Side-chain replacements in a nanobody against a Bacillaceae C39 family peptidase

Target, a C39 family peptidase from Bacillaceae (possibly a single domain): MAKEIKRDPTPFKKVNGKIFFGNPYDGFVGDMYSLKTPGYGVYHGPLAELAKKYIPNRVTDMTGSEFNDILYPVSEGRPVLVIHNSWFKELPDSQFQTWHTPTGKVKITMREHAVLITGYDEKYVYFNDPLANLKNRKVDNKDFIEGWVQMGSQAISYVNS

Starting nanobody: EVKLVESGGGLVQPGGSLRLSCAASGSLSSMNAVGWYRQTPGKQRDLVADITSRGSTNYGDSVKGRFTISRDNTKNTVYLQMNSLKPEDTAVYYCYGRLSRIIEYWGQGTQVTVSS

Predicted complex (target, then binder):
Amino acid sequence: MAKEIKRDPTPFKKVNGKIFFGNPYDGFVGDMYSLKTPGYGVYHGPLAELAKKYIPNRVTDMTGSEFNDILYPVSEGRPVLVIHNSWFKELPDSQFQTWHTPTGKVKITMREHAVLITGYDEKYVYFNDPLANLKNRKVDNKDFIEGWVQMGSQAISYVNS
Amino acid sequence: EVKLVESGGGLVQPGGSLRLSCAASGSLSSMNAVGWYRQTPGKQRDLVADITSRGSTNYGDSVKGRFTISRDNTKNTVYLQMNSLKPEDTAVYYCYGRLSRIIEYWGQGTQVTVSS
Repeated sequence: MAKEIKRDPTPFKKVNGKIFFGNPYDGFVGDMYSLKTPGYGVYHGPLAELAKKYIPNRVTDMTGSEFNDILYPVSEGRPVLVIHNSWFKELPDSQFQTWHTPTGKVKITMREHAVLITGYDEKYVYFNDPLANLKNRKVDNKDFIEGWVQMGSQAISYVNS
Repeated sequence: EVKLVESGGGLVQPGGSLRLSCAASGSLSSMNAVGWYRQTPGKQRDLVADITSRGSTNYGDSVKGRFTISRDNTKNTVYLQMNSLKPEDTAVYYCYGRLSRIIEYWGQGTQVTVSS
């Protein structure tokens, strides 16, 4: 899956303090496997397109939904992938950079992080972080929602038929 | 493969200081973020401090002002300077590095004990 993801090949360039790079909404930005060049990642659109190639009609891109709406698949036992940050709360604007990309300006944090929501209650959002091998994490629900919205309310759900 | 090896843990009195080191077998400058988590028994592992590939630092509220994260790219080492230590800082501290959203590395952990 990672080898087949759409890529944005725009090279990194810094000119007069402005950063020029690829757009993670369009494809994977940076070098995914090199220890010499940072890989940034990819956002909801290209990720959902790749998933639909393998499980057609079972993937829903829910980006832009209200948080309560993405809890519906979770309540049915279907995990929801969200794009967040590694602190799982709203970050100060100073921790974002503006990237000038061929398709427009984007605000980017190097703390971007994807997790799988598995549950929710009155106080907490519960999630797994499979790449970090951390399971059954919980964070304050208000903090989680604020950080998720800051990261563009990006969510992808799927069904196992 | 990148290996992360922590050192510098130990027993220290309240108010004391420790400096943790994390040596990497690969280039730290290529990682999106490197940092430190800590875990006490029965609790989840929590992020304490990180530094991004672009030099931005962030800290948990309970350690801000007392801990300082830094890195030395020539030695491929990240440091956590821990000052004004309190008993609640007692934990296993893990070095952590994220190359991309799909590749993350962890150290084996080092014990820090703050006890009178």

The modelled site consisted largely of target loops. The nanobody's CDR2 lay against target Trp87, Met110 and Arg111, and CDR1 met Leu35 and Gly39. CDR3 reached target Met32, Tyr33, Val42, Glu112 and Leu131, while the framework made salt bridges to target Lys89 and Arg137. Numbering is sequential along each chain, not an antibody scheme.

All structures and effects came from comparing computed models of the complex, and nothing was measured. Each trial modified the best design so far, called the incumbent.

Trial 1. With p.Ser27Asp + p.Asp50Gln, binding was expected to fall sharply relative to the incumbent. Binder Ser27 in CDR1 had only grazed target Leu35, whereas Asp50 in CDR2 had hydrogen-bonded to target Trp87 and formed a salt bridge with Arg111. The variant could not be placed reliably. Losing that charge pair seemed the likelier cause, although the replacements were not separated.

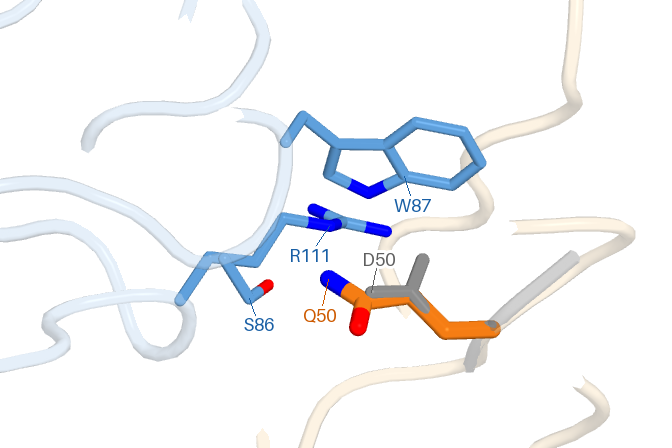
p.Asp50Gln laid onto the earlier pose, with the old side chain gray, the new one orange, and target Ser86, Trp87 and Arg111 blue. Here and below, any dashes link polar atoms that lie close in one sampled model; only those that persist from model to model count as bonds in the text.

Trial 2. The replacement p.Asn58Arg likely disfavored complex formation strongly. This CDR2 asparagine had rested against target Trp87 and hydrogen-bonded to Gln95. No dependable pose emerged for arginine, whose long, positive side chain may have been hard to accommodate near target Arg111.

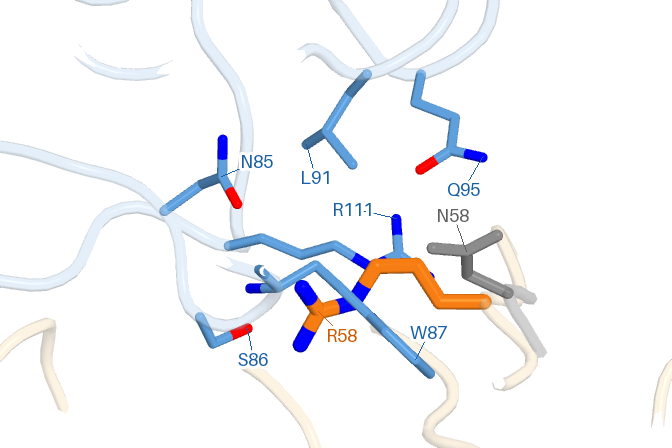
p.Asn58Arg laid onto the earlier pose, beside target Trp87, Gln95 and Arg111.

Trial 3. The change was p.Ser56Lys + p.Arg101Lys, and the predicted hold on the target was far looser. Binder Ser56 had hydrogen-bonded to target Arg111, while Arg101 in CDR3 had engaged the target's Val42 backbone and Glu112 carboxylate. The new binding geometry was uncertain. Repulsion between binder Lys56 and target Arg111, loss of arginine's hydrogen-bonding geometry, or both could have been responsible.

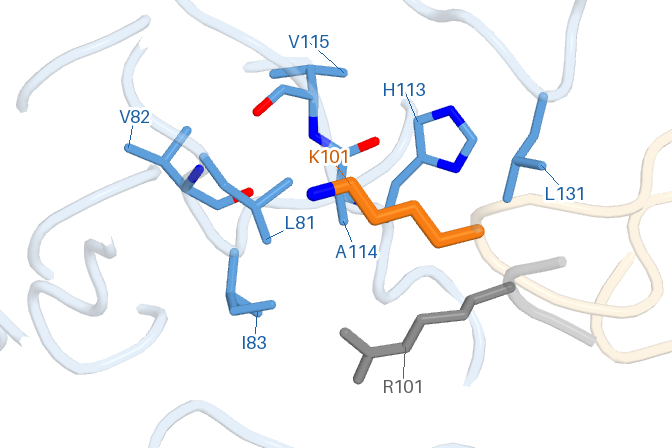
p.Arg101Lys laid onto the earlier pose, near target Ile83, His113, Ala114 and Leu131.

Trial 4. Once p.Asn58Asp was introduced, binding was expected to drop far below the incumbent's. Aspartate is close to asparagine in size, yet it too gave no trustworthy pose. Since both charges had failed here, the spot beside target Trp87 and Gln95 appeared to prefer a neutral amide, which can donate as well as accept hydrogen bonds.

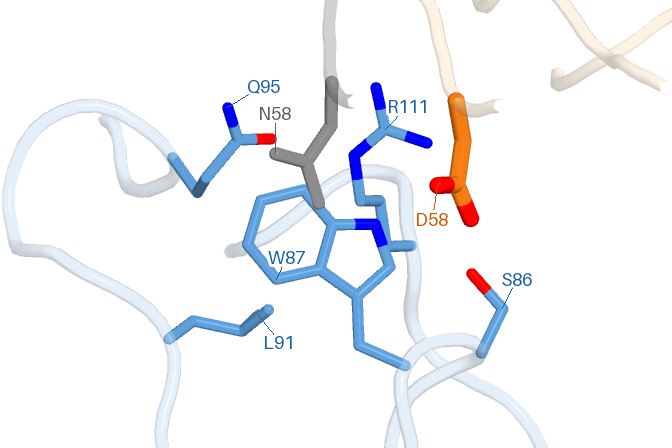
p.Asn58Asp with target Trp87, Gln95 and Arg111.

Trial 5. The replacement p.Arg101Met likely favored complex formation by a wide margin, and it was carried forward. This CDR3 position gave up its salt bridge to target Glu112 and its hydrogen bond to Val42. Methionine instead packed against target Gly41, Val42 and Glu112, with a main-chain hydrogen bond to Tyr40. Nearby, binder Leu99 reached target Ser34 and binder Ser100 bonded to the target's Met32 backbone, though some contacts elsewhere lapsed. A flexible, nonpolar side chain apparently let the loop seat better.

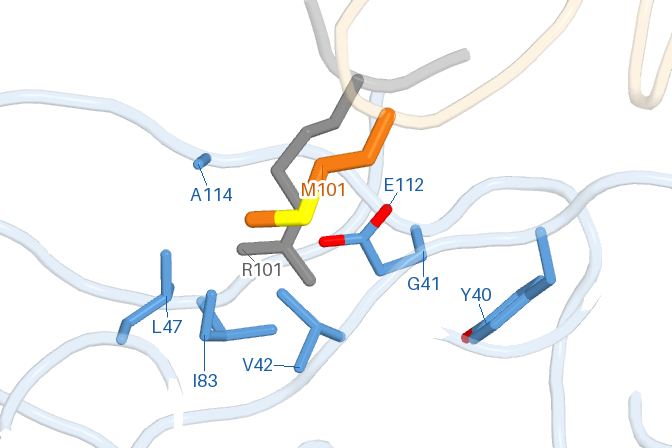
p.Arg101Met among target Tyr40, Gly41, Val42 and Glu112.

Trial 6. The change was p.Asn32Leu + p.Arg98Met, and the modelled hold was looser. In CDR1, leucine touched target Gly39 and Tyr40 but lacked asparagine's hydrogen bond to the Gly39 backbone. In CDR3, methionine lay against target Arg111, giving up arginine's bonds to the target's Glu112 backbone and His113. Either exchange of polar bonding for packing could have caused the loss.

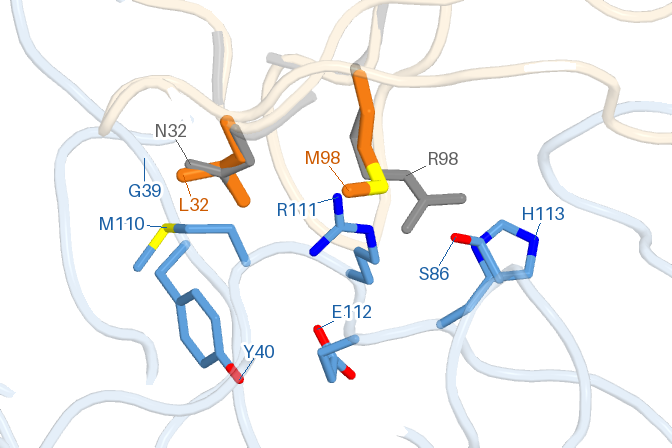
p.Asn32Leu + p.Arg98Met with target Gly39, Tyr40, Arg111, Glu112 and His113.

Trial 7. With p.Ser53Thr, binding was expected to stay about level, so the incumbent remained. Both side chains only brushed target Met110 from CDR2, which probably left threonine's extra methyl group little to gain or disturb.

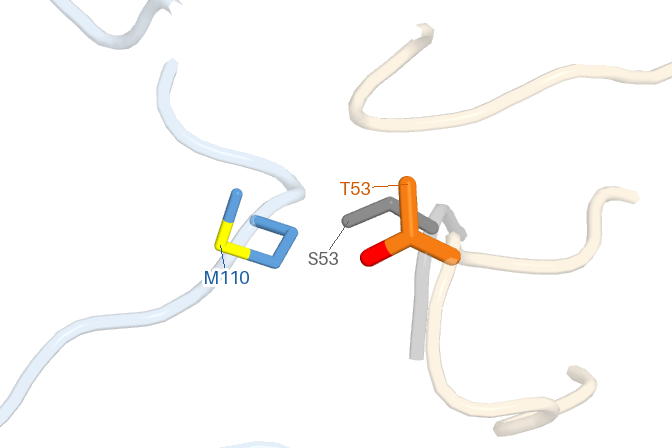
p.Ser53Thr beside target Met110.

Trial 8. The replacement p.Asn32Phe likely disfavored complex formation. The ring packed against target Tyr40 and Met110, but the hydrogen bond to the Gly39 backbone disappeared, as it had with leucine. Although binder Ser30 gained contacts with target Lys36, the small polar side chain seemed more useful than added hydrophobic surface.

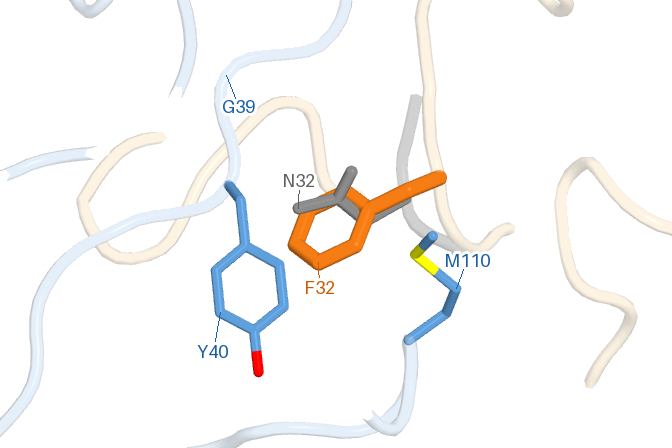
p.Asn32Phe with target Gly39, Tyr40 and Met110.

Trial 9. The change was p.Asn32His + p.Thr52Trp, and the computed grip was much looser. Binder Asn32 had bonded to target Gly39, and Thr52 in CDR2 had fitted against target Met110 and Arg111. No credible placement was found for the variant. Tryptophan may have been too bulky, but histidine could have shared the blame.

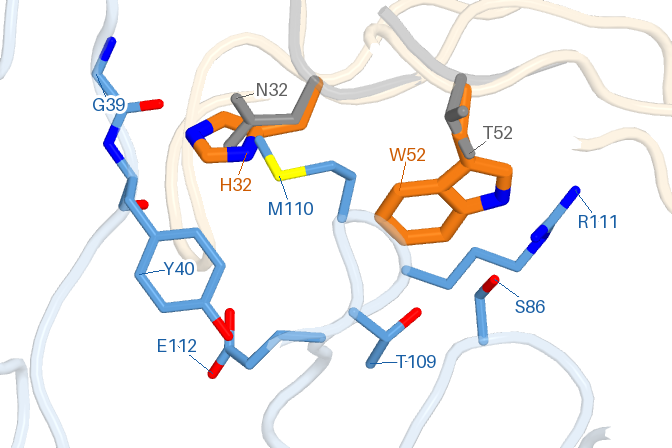
p.Asn32His + p.Thr52Trp laid onto the earlier pose, near target Gly39, Tyr40, Met110 and Arg111.

Trial 10. After p.Ser100Gln, binding was expected to decrease greatly. Glutamine reached from CDR3 to target Phe28, Met32 and Gly39, but lost serine's hydrogen bond to the Met32 backbone. Binder Met101 also lost its main-chain bond to target Tyr40. The longer side chain probably unsettled the loop, and new hydrogen bonds elsewhere did not compensate.

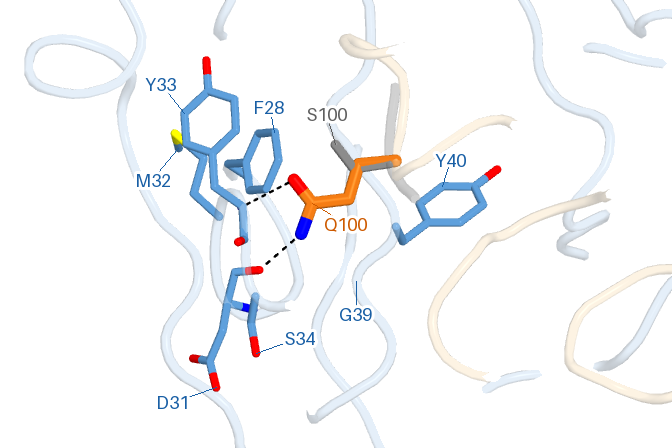
p.Ser100Gln with target Phe28, Met32, Gly39 and Tyr40.

Trial 11. The replacement p.Met101Lys likely worked heavily against complex formation. Lysine left methionine's place by target Gly41, Val42 and Glu112 and lay against Met32 and Tyr33, bonding to the Tyr33 backbone. Together with the earlier arginine, this suggested that the position suited an uncharged side chain better, despite the nearby glutamate.

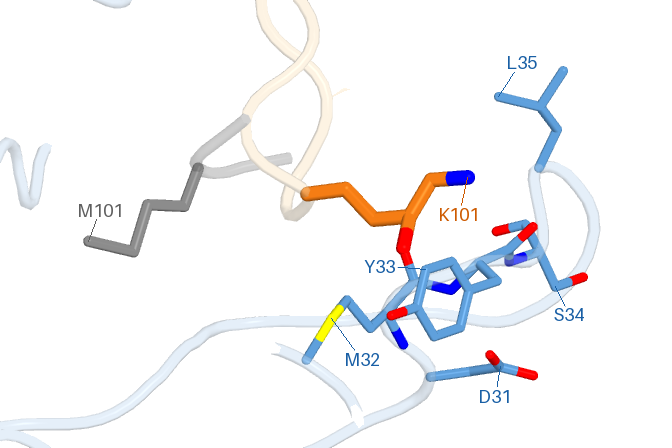
p.Met101Lys with the old binder laid onto the new pose, near target Met32, Tyr33 and Ser34.

Trial 12. The change was p.Arg98Lys + p.Met101Lys, and the predicted hold was looser. Binder Lys98 kept a hydrogen bond to target His113 but not to the Glu112 backbone. This time binder Lys101 bonded to the target's Val42 backbone and formed a salt bridge with Glu112. The setback was milder than with p.Met101Lys alone, but the charge pair apparently still could not match methionine's packing.

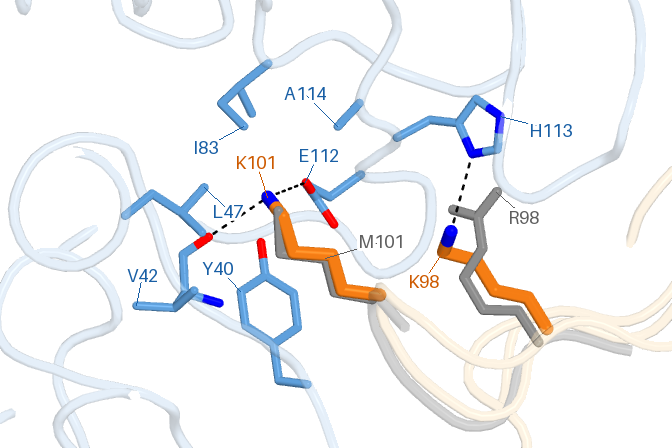
p.Arg98Lys + p.Met101Lys with target Tyr40, Val42, Glu112 and His113.

Trial 13. With p.Ser30Arg, binding was expected to increase, and this variant became the incumbent. Serine had touched target Leu35 and bonded to its backbone. Arginine kept the packing, extended it to target Lys36 and bonded to that residue's backbone instead. Its reach from CDR1 probably helped, and the neighboring lysine's like charge did not prevent a gain.

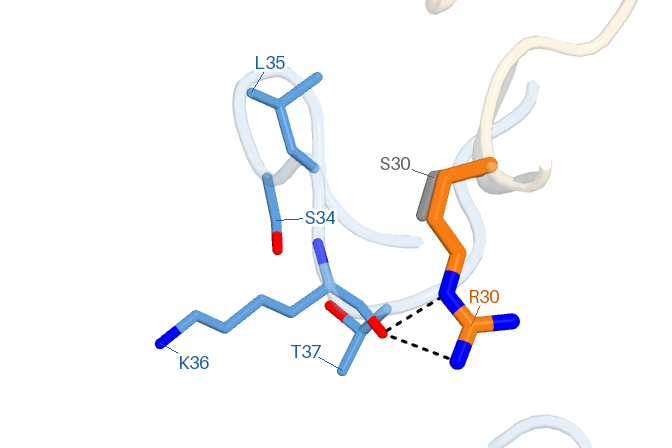
p.Ser30Arg beside target Leu35, Lys36 and Thr37.

Trial 14. The replacement p.Arg98Ala likely hindered complex formation. In the incumbent, arginine made both a salt bridge and a backbone-directed hydrogen bond to target Glu112, whereas alanine made no lasting contact. Neighboring CDR3 contacts with target Met32 and Tyr33 also lapsed, suggesting that a long, positive side chain helped anchor the loop.

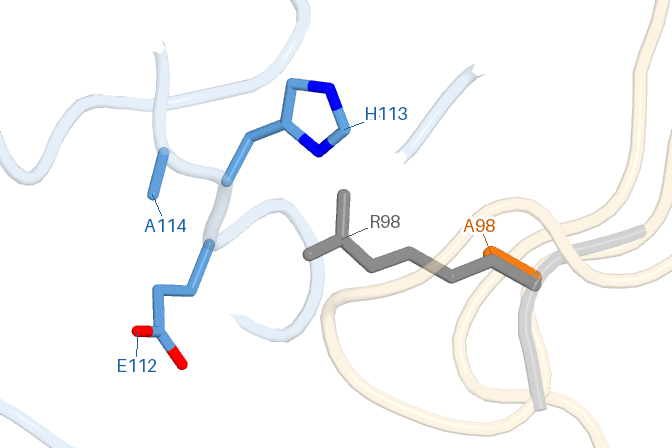
p.Arg98Ala with target Glu112, His113 and Ala114.

Trial 15. The change was p.Asp50Glu, and the modelled hold was far looser. Glutamate preserved the charge that had paired with target Arg111, yet the complex could not be modelled with confidence. One extra methylene may have pushed the carboxylate beyond the point where it could engage both target Trp87 and Arg111. The similarly long glutamine in trial 1 fitted that reading.

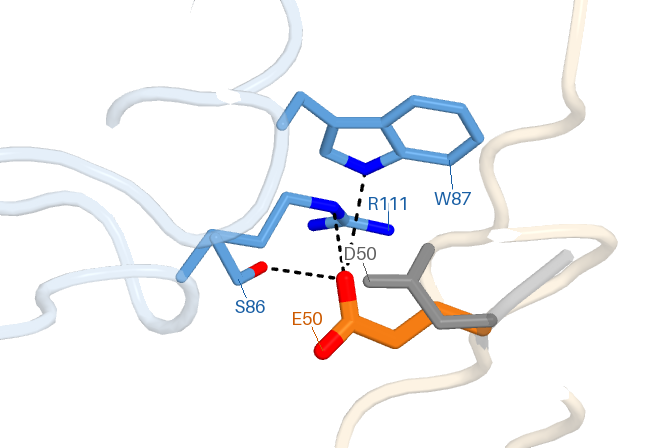
p.Asp50Glu with target Ser86, Trp87 and Arg111.

Trial 16. Once p.Ile102Tyr was introduced, binding was expected to weaken. Isoleucine in CDR3 had packed against target Met32 and Tyr33. Tyrosine kept Met32 but exchanged Tyr33 for target Ala2 and Phe28, while binder Glu104 came close to the like-charged target Asp129. The larger ring may have shifted the loop unfavorably.

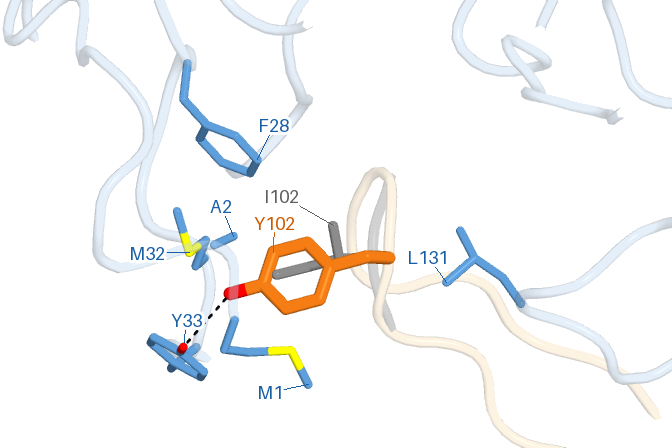
p.Ile102Tyr among target Ala2, Phe28, Met32 and Tyr33.

Trial 17. The pair p.Arg98Lys + p.Glu104Ser likely favored complex formation, and both replacements were kept. Lysine preserved arginine's interactions with target Glu112, added a bond to the Met110 backbone and packed against His113 and Leu131. Serine kept glutamate's contact with target Leu131 and bonded to its backbone, while binder Tyr96 and Trp106 gained contacts with target Ala132. Removing a negative charge near target Asp129 may also have helped, but neither replacement was tested alone.

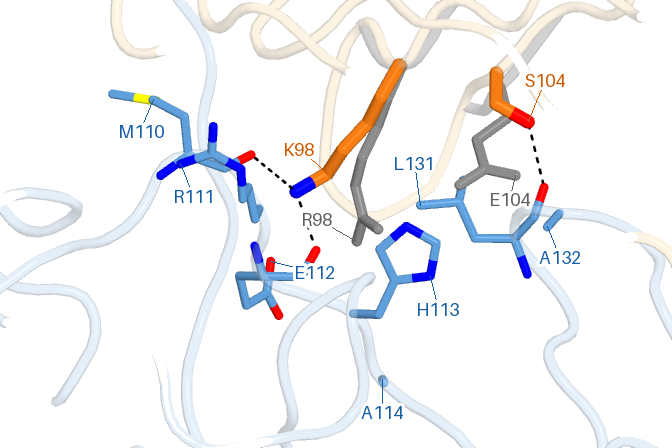
p.Arg98Lys + p.Glu104Ser with target Met110, Glu112, His113, Leu131 and Ala132.

Trial 18. The change was p.Ser27Asn + p.Thr57Ser, and the predicted hold was essentially neither tighter nor looser, so the incumbent stayed. Binder position 27 still only skimmed target Leu35. Position 57 in CDR2 lost its backbone hydrogen bond to target Gln95, and binder Lys64 approached target Lys89. The contacts did not explain why these shifts cost so little.

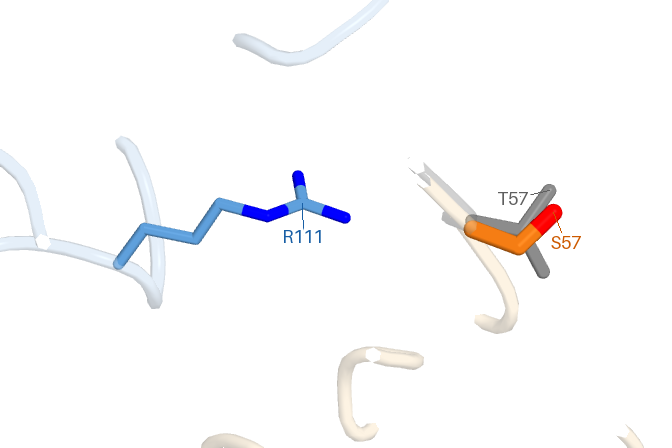
p.Thr57Ser beside target Arg111.

The best design overall came from trial 17 and carried p.Ser30Arg + p.Arg98Lys + p.Arg101Met + p.Glu104Ser. It was predicted to bind far better than the starting nanobody, with a confidently modelled interface.

Final sequence: EVKLVESGGGLVQPGGSLRLSCAASGSLSRMNAVGWYRQTPGKQRDLVADITSRGSTNYGDSVKGRFTISRDNTKNTVYLQMNSLKPEDTAVYYCYGKLSMIISYWGQGTQVTVSS

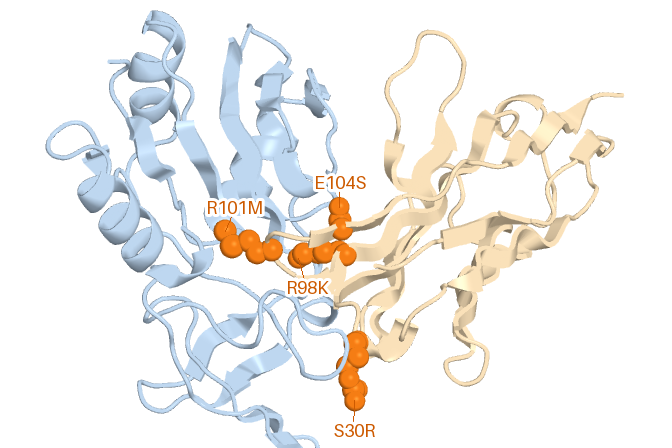
The whole final complex, with the target pale blue, the binder pale orange and the side chains that differ from the start as orange spheres.

For this target, the predictions favored keeping a compact, polar CDR2 against the patch around Trp87 and Arg111. That meant aspartate at binder position 50 and neutral asparagine at 58, and probably Thr52 and Ser56, which were changed only in pairs. In CDR1, they favored Asn32 for its bond to the target's Gly39 backbone and a long arginine at 30 lying along target Leu35 to Thr37. Framework Asp46 and Asp61 supplied salt bridges to target Arg137 and Lys89, though their importance went untested.

In CDR3, the largest predicted gain came from nonpolar methionine at 101, against target Gly41 and Val42. The models also preferred a positive side chain at 98 facing target Glu112, best as lysine combined with serine at 104, along with a small hydrogen-bonding serine at 100 and isoleucine at 102. They argued against charge at binder positions 58 and 101, longer or bulkier side chains at 50, 100 and 102, and giving up hydrogen bonds to the target backbone at 32 and 98.